A phenylalanine projects from a helix of the target, an XRE family transcriptional regulator from Comamonadaceae, with acidic side chains close around it. The binder is a nanobody (VHH) modelled against this patch. All structures and binding effects described here are predicted by computation, and none is measured in a laboratory.

Target sequence: MESTPTTATKKVAADRHPLAVAFGEYLKTIRKDSDKSQAELAFDASMDRTYVSLLERGLSAPTLLVLDSLAKALGMTMTELMAGFEAQLPKNLRRTSVKRRINEASLAKTGADRPQGNRRSPLR

Starting nanobody: QLQLVESGGGLVQAGGSMRLSCAASRNIFNFVVGWHRQAPGKQRELVAKIRRDKTSYADSVKGRFTISRDNTKNTVYLQMNSLKVEDTAVYYCAAFHRSTGAYYWGQGTQVTVSS

Here is the predicted structure of the unmutated complex.
Amino acid sequence: MESTPTTATKKVAADRHPLAVAFGEYLKTIRKDSDKSQAELAFDASMDRTYVSLLERGLSAPTLLVLDSLAKALGMTMTELMAGFEAQLPKNLRRTSVKRRINEASLAKTGADRPQGNRRSPLR
Amino acid sequence: QLQLVESGGGLVQAGGSMRLSCAASRNIFNFVVGWHRQAPGKQRELVAKIRRDKTSYADSVKGRFTISRDNTKNTVYLQMNSLKVEDTAVYYCAAFHRSTGAYYWGQGTQVTVSS
């Protein structure tokens, strides 16, 4: 009589997605830059203390709602949070920007209607 | 240890006002104290927070809610004005000690805003 193996549970616990690991490292950095402990961030985001630890270790990937709660707790918009994350991603996780292509095509389409800013236009 | 007891919840009509109290079992001057709320089917959220003289609020309640404290009574208050149906939730008092990382929760008080 042999007991059922438990290997599936152990394998799931060992797997960490590279993007979740990268986000966890980023979250740790901005949390520390905000002078917050893991417990303090959890308090501000109305999360369990251990959940912030799991995120920072890349053992859980945040949902959209979790990202929103973290952004609010850190005093930023979700756009700001994710832009900061993308800006510090390792090269092997980065993608070519589509924004540059779209902006140039839009300007070419309008031709005569150019932004009036002396620096980069507000249309950006 | 720290015990927190909320009071002051109940039923109120939209546009009305209500004041919640959070009585602490001992001095809370060195704690961050906040009010969280959880509406049916929604995630719990921080509504207001106070540390010494610094306060902060969720955008959804700015200008309508005011957090304050009375250290002589070890009590934190949430004054809620211009109440809306979407303010209906269980409101929890919570306190956090920055140096130790400990934090404590009250049992919650129901606020129901009827139209």

Numbering runs sequentially along each chain and follows no antibody scheme. The phenylalanine is target F43, and the binder's CDR3 meets it with A94, F96 and Y103. In the same loop, R98 pairs with target D35 and E40, and the G101 backbone hydrogen-bonds to target R49. From CDR2, binder K49 forms a salt bridge with target D44. The framework also takes part: binder H36 and R44 hydrogen-bond to target S46, binder L46 rests on target D44, and binder Q43 lies against target L65. Each mutant is built on the best design so far, called the template, and is compared with it.

F96S is predicted to be deleterious. In the template, the binder's aromatic ring lies across target A39, E40 and F43, while the serine mutant cannot be placed with confidence. A small hydroxyl side chain probably leaves too much of this helix face uncovered.

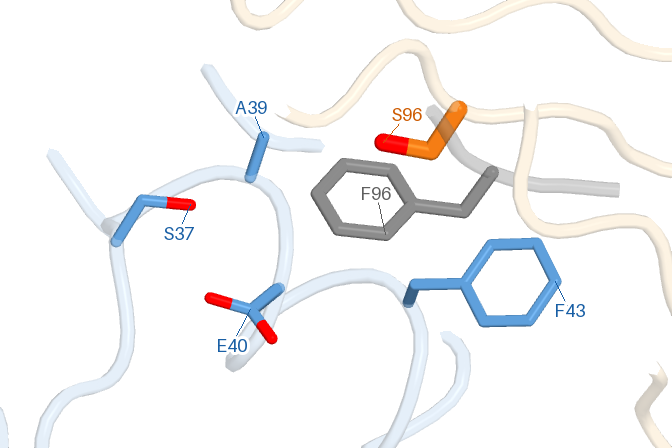
F96S beside target S37, A39, E40 and F43, with the old side chain in gray, the new one in orange and target residues in blue. Throughout, dashed lines are the polar contacts of just the one model drawn; some don't hold up in repeat predictions, and the text doesn't count them.

G101F/Y103K gives a large predicted loss. Binder Y103 normally leans on target F43 and R49, and the G101 backbone bonds to that arginine. No reliable binding mode emerges for the mutant. Lysine may be repelled by target R49, or the new ring may crowd the loop, but the two effects cannot be separated.

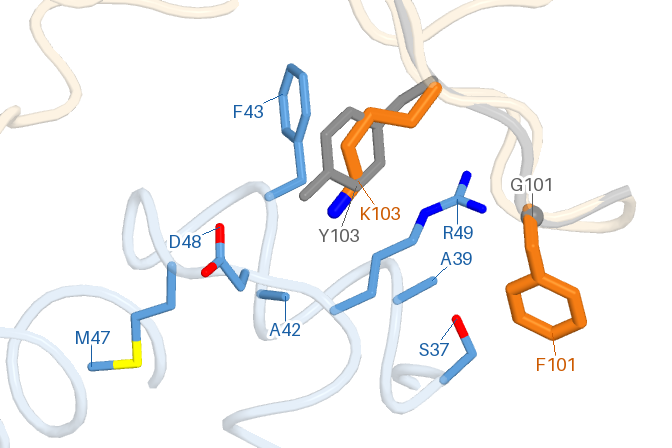
G101F/Y103K laid onto the template's pose, with target S37, A39, A42, F43, M47, D48 and R49.

With R98K/G101L, the nanobody is less likely to bind, by the model. Binder R98 forms salt bridges with target D35 and E40 and a hydrogen bond to the D35 backbone. Lysine keeps the charge but lacks the broad guanidinium group that can span such partners. Leucine at binder position 101 could equally be responsible, and the mutant's placement is uncertain.

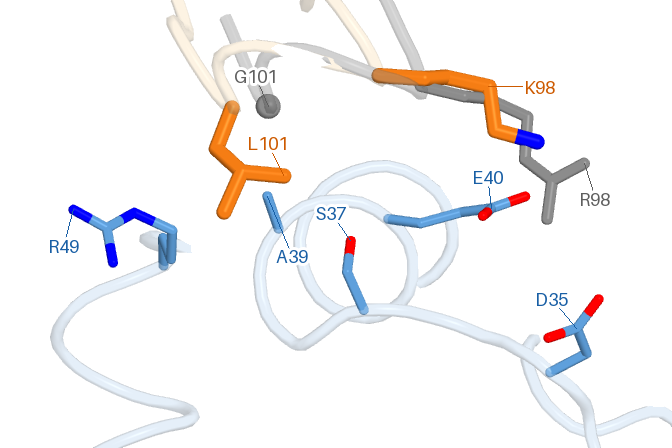
R98K/G101L with target D35, S37, A39, E40 and R49.

K49N brings a predicted loss. The binder's lysine has mixed surroundings, pairing with target D44 while lying near the like charge of target K36. A neutral asparagine can offer neither the attraction nor the repulsion, and the model no longer settles on a pose. The salt bridge seems to be worth more than the nearby positive charge costs.

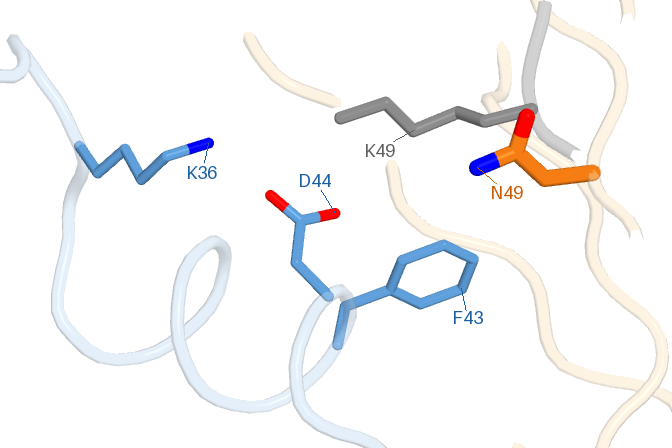
K49N with target K36, F43 and D44.

For F96A/Y103D, the modelled interface deteriorates. These changes remove the binder's aromatic rings from around target F43, and no dependable complex remains. Aspartate might in principle pair with target R49, but it and alanine are probably poor substitutes for so much nonpolar surface.

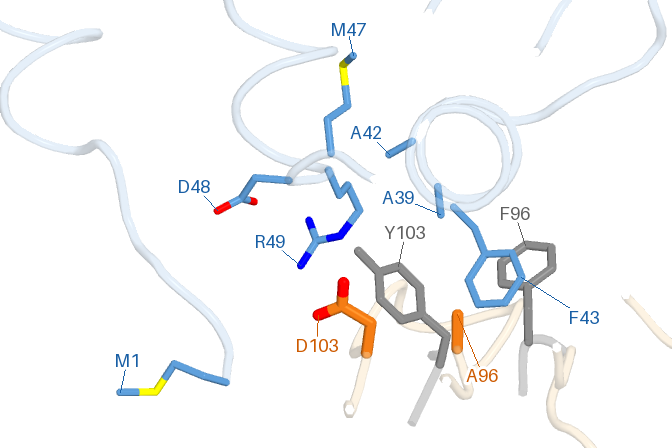
F96A/Y103D with target residues including A39, F43, M47 and R49.

A94L/A102L is predicted to be strongly deleterious. Binder A94 sets its methyl group against target F43, whereas binder A102 only grazes target R49. Leucine may be too large for one or both places, although the mutant's pose is too uncertain to show a clash.

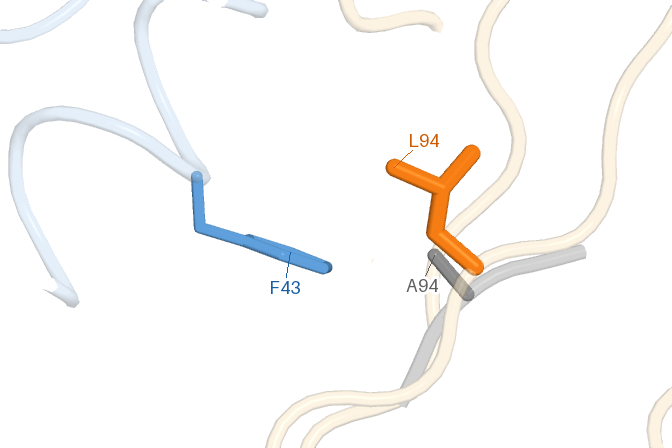
The A94L change with target F43.

G101D yields a predicted gain. The binder keeps its backbone hydrogen bond to target R49, and the new side chain adds a hydrogen bond to target S37 and contact with target A39. A short polar group appears well suited to reach the serine hydroxyl, where glycine has no side chain to offer. This mutant becomes the template.

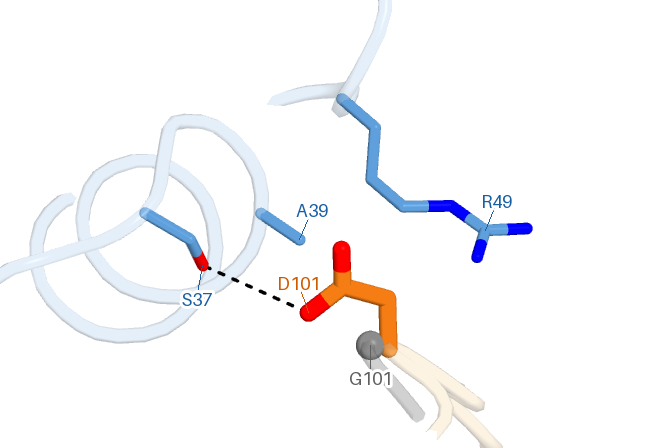
G101D with target S37, A39 and R49.

V33P/F96V makes the design much less likely to bind, by the model. Binder V33, in CDR1, has only marginal contact with target F43, while binder F96 covers target A39, E40 and F43. The mutant finds no convincing position. Valine may be too short to replace the ring, and proline may distort the strand beneath the binding surface.

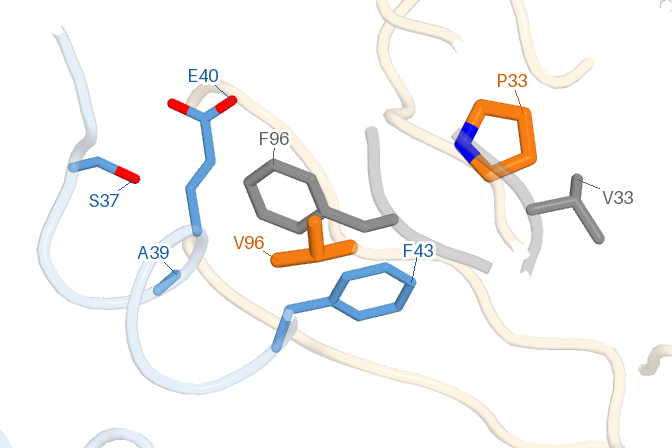
V33P/F96V with target S37, A39, E40 and F43.

Under K49Y/F96Y, the modelled interface deteriorates sharply. In this template, binder K49 touches target F43 as well as pairing with target D44. One tyrosine removes that positive charge, and the other adds a hydroxyl to the ring lying on the target helix. Either could explain why the complex is no longer predicted reliably.

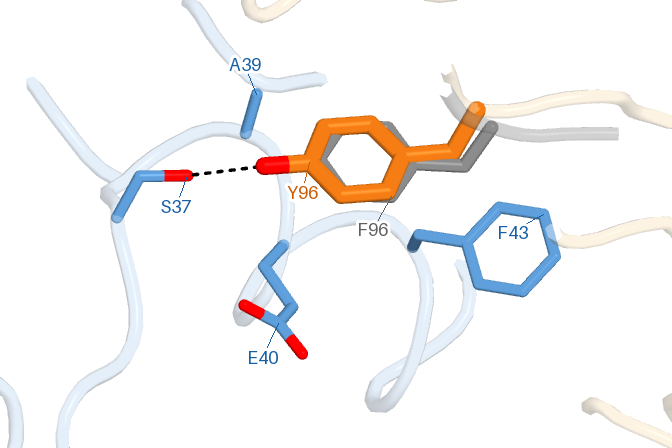
The F96Y change with target S37, A39, E40 and F43.

F96I comes out as a predicted loss. Isoleucine still contacts target A39, E40 and F43, but its neighbours suffer. Binder V32 no longer rests on target F43, and binder R98 loses its salt bridge to target E40 and its bond to the target D35 backbone. Hydrophobicity alone seems insufficient here, and the flat ring may help hold the surrounding residues in register.

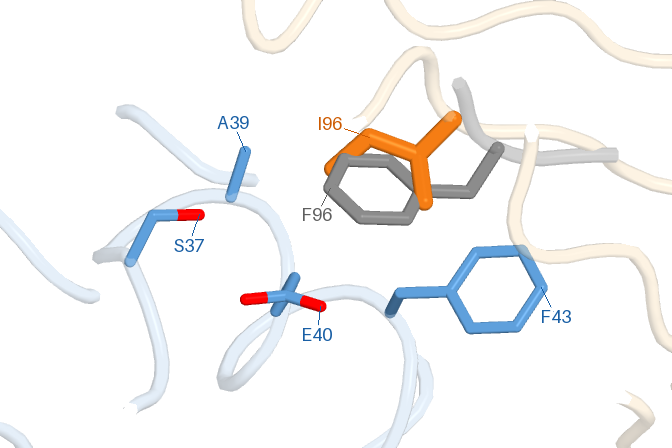
F96I with target S37, A39, E40 and F43.

R98Y/D101N is less likely to bind, by the model. Tyrosine makes no lasting contact with the target, so the arginine's links to target D35 and E40 disappear. Binder N101 retains contact with target A39 and the backbone bond to target R49, but here lacks the bond to target S37. A new salt bridge from binder K49 to target E40 apparently fails to compensate.

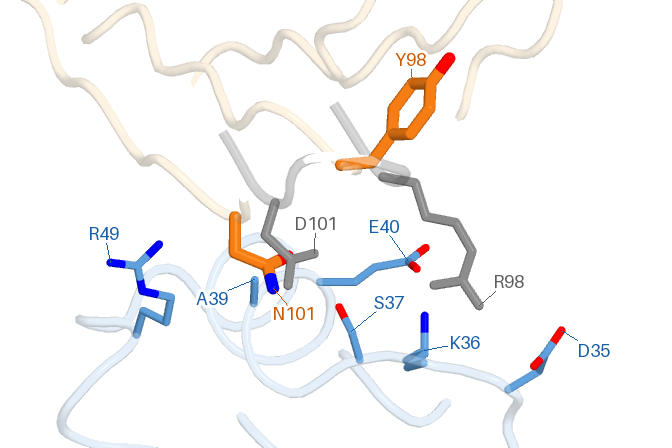
R98Y/D101N with target D35, K36, S37, A39, E40 and R49.

D101N/Y103S is predicted to be beneficial. This time binder N101 holds both target S37 and A39, though its backbone bond to target R49 is gone. Binder Y103 lies on target F43 and R49 and bonds to the target M47 backbone, whereas serine merely brushes F43. Binder V32 and K49 also lose their packing against that ring. Since contacts are only lost, they do not explain the gain. D101N is shared with the preceding mutant, which hints that R98Y is the harmful change there. Both D101N and Y103S pass into the template.

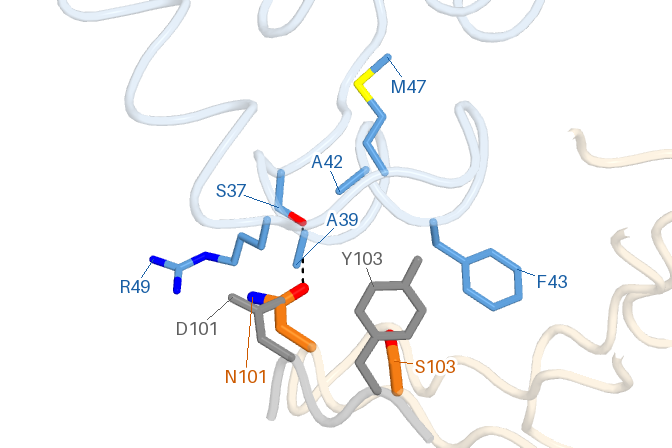
D101N/Y103S with target S37, A39, A42, F43, M47 and R49.

K49Y/A94V produces a large predicted loss. The binder gives up the charge that pairs with target D44 and puts a branched side chain where alanine meets target F43. No trustworthy pose results. This agrees with earlier losses involving each position, without showing which change matters more.

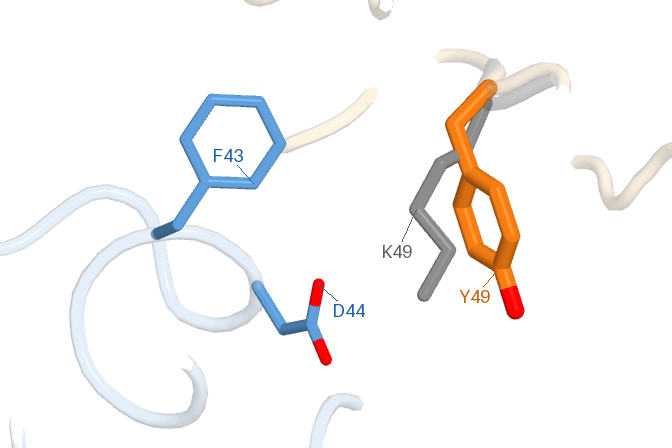
The K49Y change laid onto the template's pose, with target F43 and D44.

With F29A/V32I, the modelled interface improves. Both changes lie in the binder's CDR1. Position 29 has no stable target contact before or after, and position 32 goes from skimming target F43 to skimming both E40 and F43. So small a difference hardly accounts for the result, and an indirect effect on loop shape is only a possibility. The pair is carried forward.

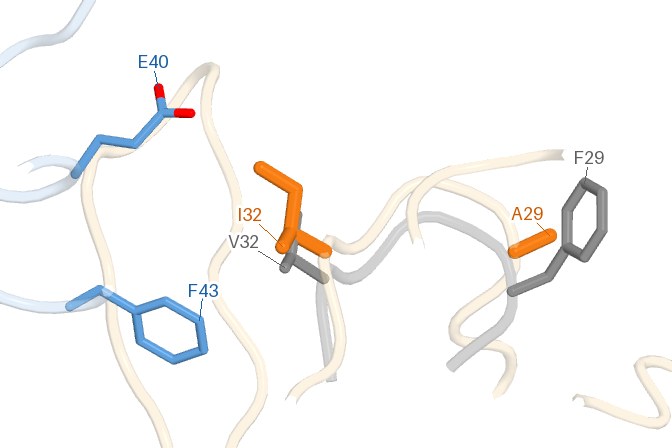
F29A/V32I with target E40 and F43.

G34D/A95L is predicted to be highly deleterious. Binder G34 in CDR1 and A95 in CDR3 are small residues at the fringe of target F43, and replacing them leaves the binding mode unresolved. The added bulk may not fit, and an aspartate may be unwelcome near an aromatic ring and the target's own acids.

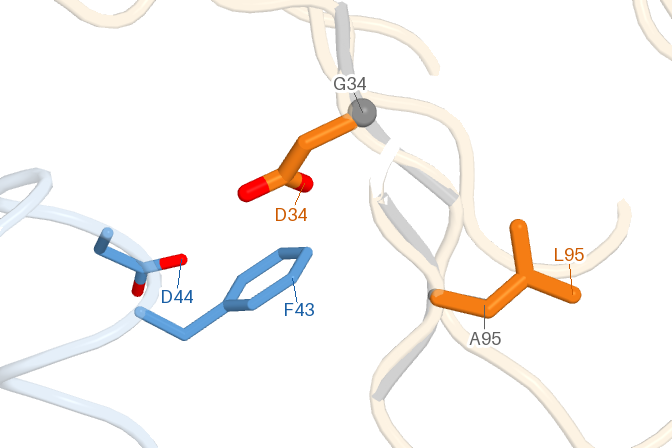
G34D/A95L laid onto the template's pose, with target F43 and D44.

F96Y/R98N leaves the nanobody far less likely to bind, by the model. Tyrosine covers target A39, E40 and F43 as phenylalanine does, but asparagine keeps none of the arginine's contacts with target D35 and E40. Binder N101 also loses its bond to target S37. Binder Q43 gains a hydrogen bond to the target L65 backbone, and binder K49 regains contact with target F43. The lost charge pairing is a plausible cause, though the tyrosine may contribute.

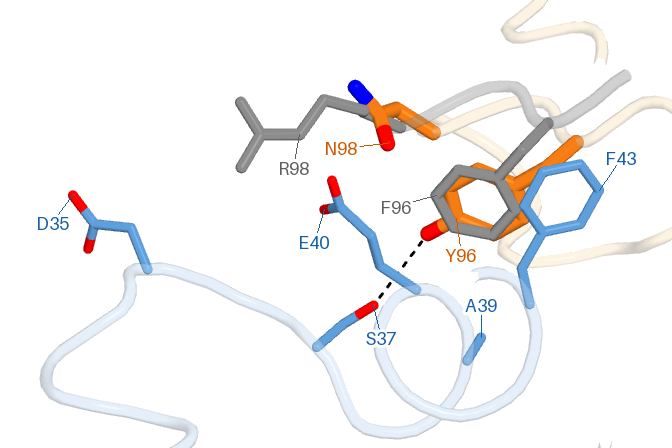
F96Y/R98N with target D35, S37, A39, E40 and F43.

For G34F/A95F, the predicted loss is large. The binder's glycine and alanine only just reach target F43, and although new rings could in principle stack with it, the model cannot place the mutant securely. Aromatic replacements fare as poorly as G34D/A95L, which suggests a shortage of room at one or both positions.

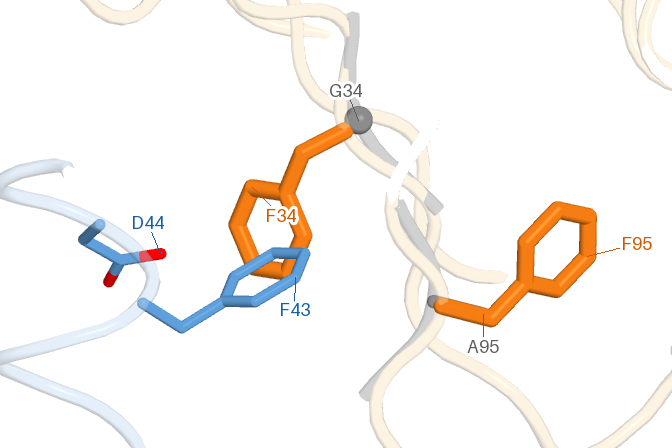
G34F/A95F laid onto the template's pose, with target F43 and D44.

F96R causes the modelled interface to deteriorate greatly. Binder F96 touches target E40, so a positive charge might seem suitable, yet no well-defined complex forms. The position also faces the nonpolar target A39 and F43, which probably suit a rigid ring better than a flexible, charged chain.

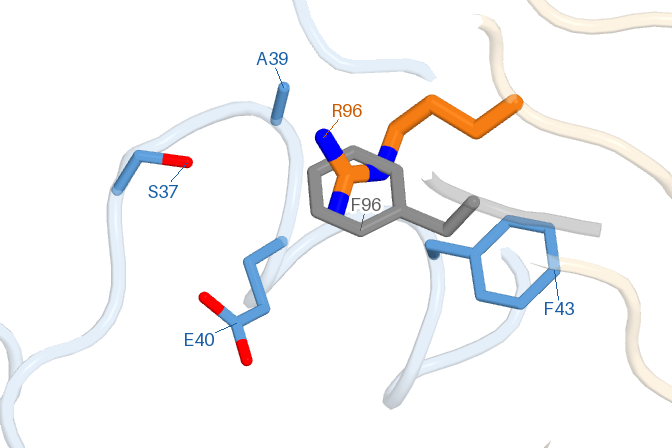
F96R with target S37, A39, E40 and F43.

A95W registers a steep predicted loss. Tryptophan makes only the same glancing contact with target F43 as the binder's alanine, so the contacts offer no explanation. The bulk may instead disturb the nanobody's own packing at the base of CDR3, which would also fit the mutants carrying leucine or phenylalanine here.

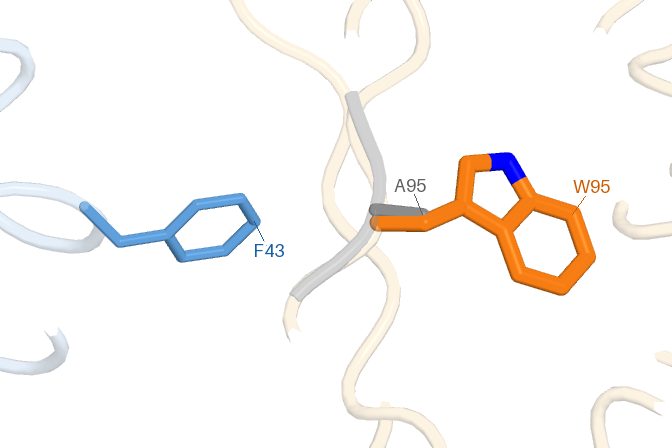
A95W with target F43.

The best design overall is the template left by F29A/V32I. It differs from the start by F29A/V32I/G101N/Y103S, with position 101 reaching asparagine by way of aspartate. By the model it is far more likely to bind than the starting nanobody, and its interface is predicted with confidence.

Final nanobody: QLQLVESGGGLVQAGGSMRLSCAASRNIANFIVGWHRQAPGKQRELVAKIRRDKTSYADSVKGRFTISRDNTKNTVYLQMNSLKVEDTAVYYCAAFHRSTNASYWGQGTQVTVSS

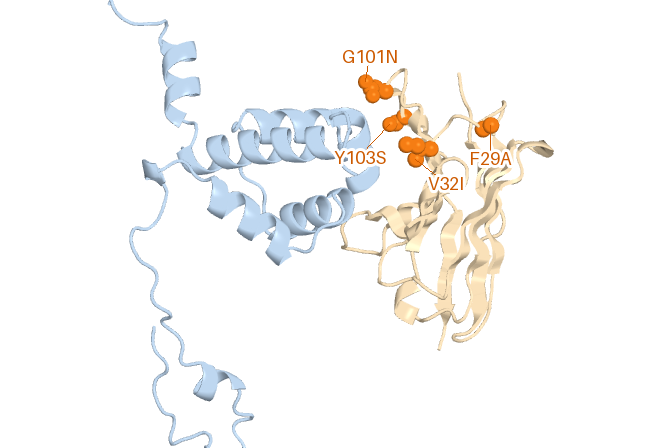
The whole final complex, with the target in pale blue, the binder in pale orange and the side chains that differ from the start as orange spheres.

The predictions favor a binder that covers the helix face around target F43 and answers the neighbouring acids with positive charge. Phenylalanine at binder position 96 does the covering, and serine, isoleucine and arginine each do worse as single changes. Lysine at binder position 49 is preferred for its salt bridge to target D44, despite the nearby target K36. Arginine at binder position 98 engages target D35 and E40, and every mutant lacking it is a predicted loss, though each also carries a second change.

At binder position 101, the model prefers a short polar side chain, aspartate or asparagine, that can bond to target S37 and lie against target A39. Binder position 103 need not be aromatic, at least alongside N101, and A29 with I32 is favored as a pair for unclear reasons. The framework completes the interface, with binder H36 and R44 on target S46, binder L46 on target D44, and binder Q43 on target L65 and S69, but no mutant tests these contacts.

The changes to avoid, by these predictions, are those that replace binder F96, strip the positive charges facing the target's acids, or enlarge binder G34, A94 and A95. Of those small residues only A95 is tested alone, but every mutant that adds bulk among them is a large predicted loss.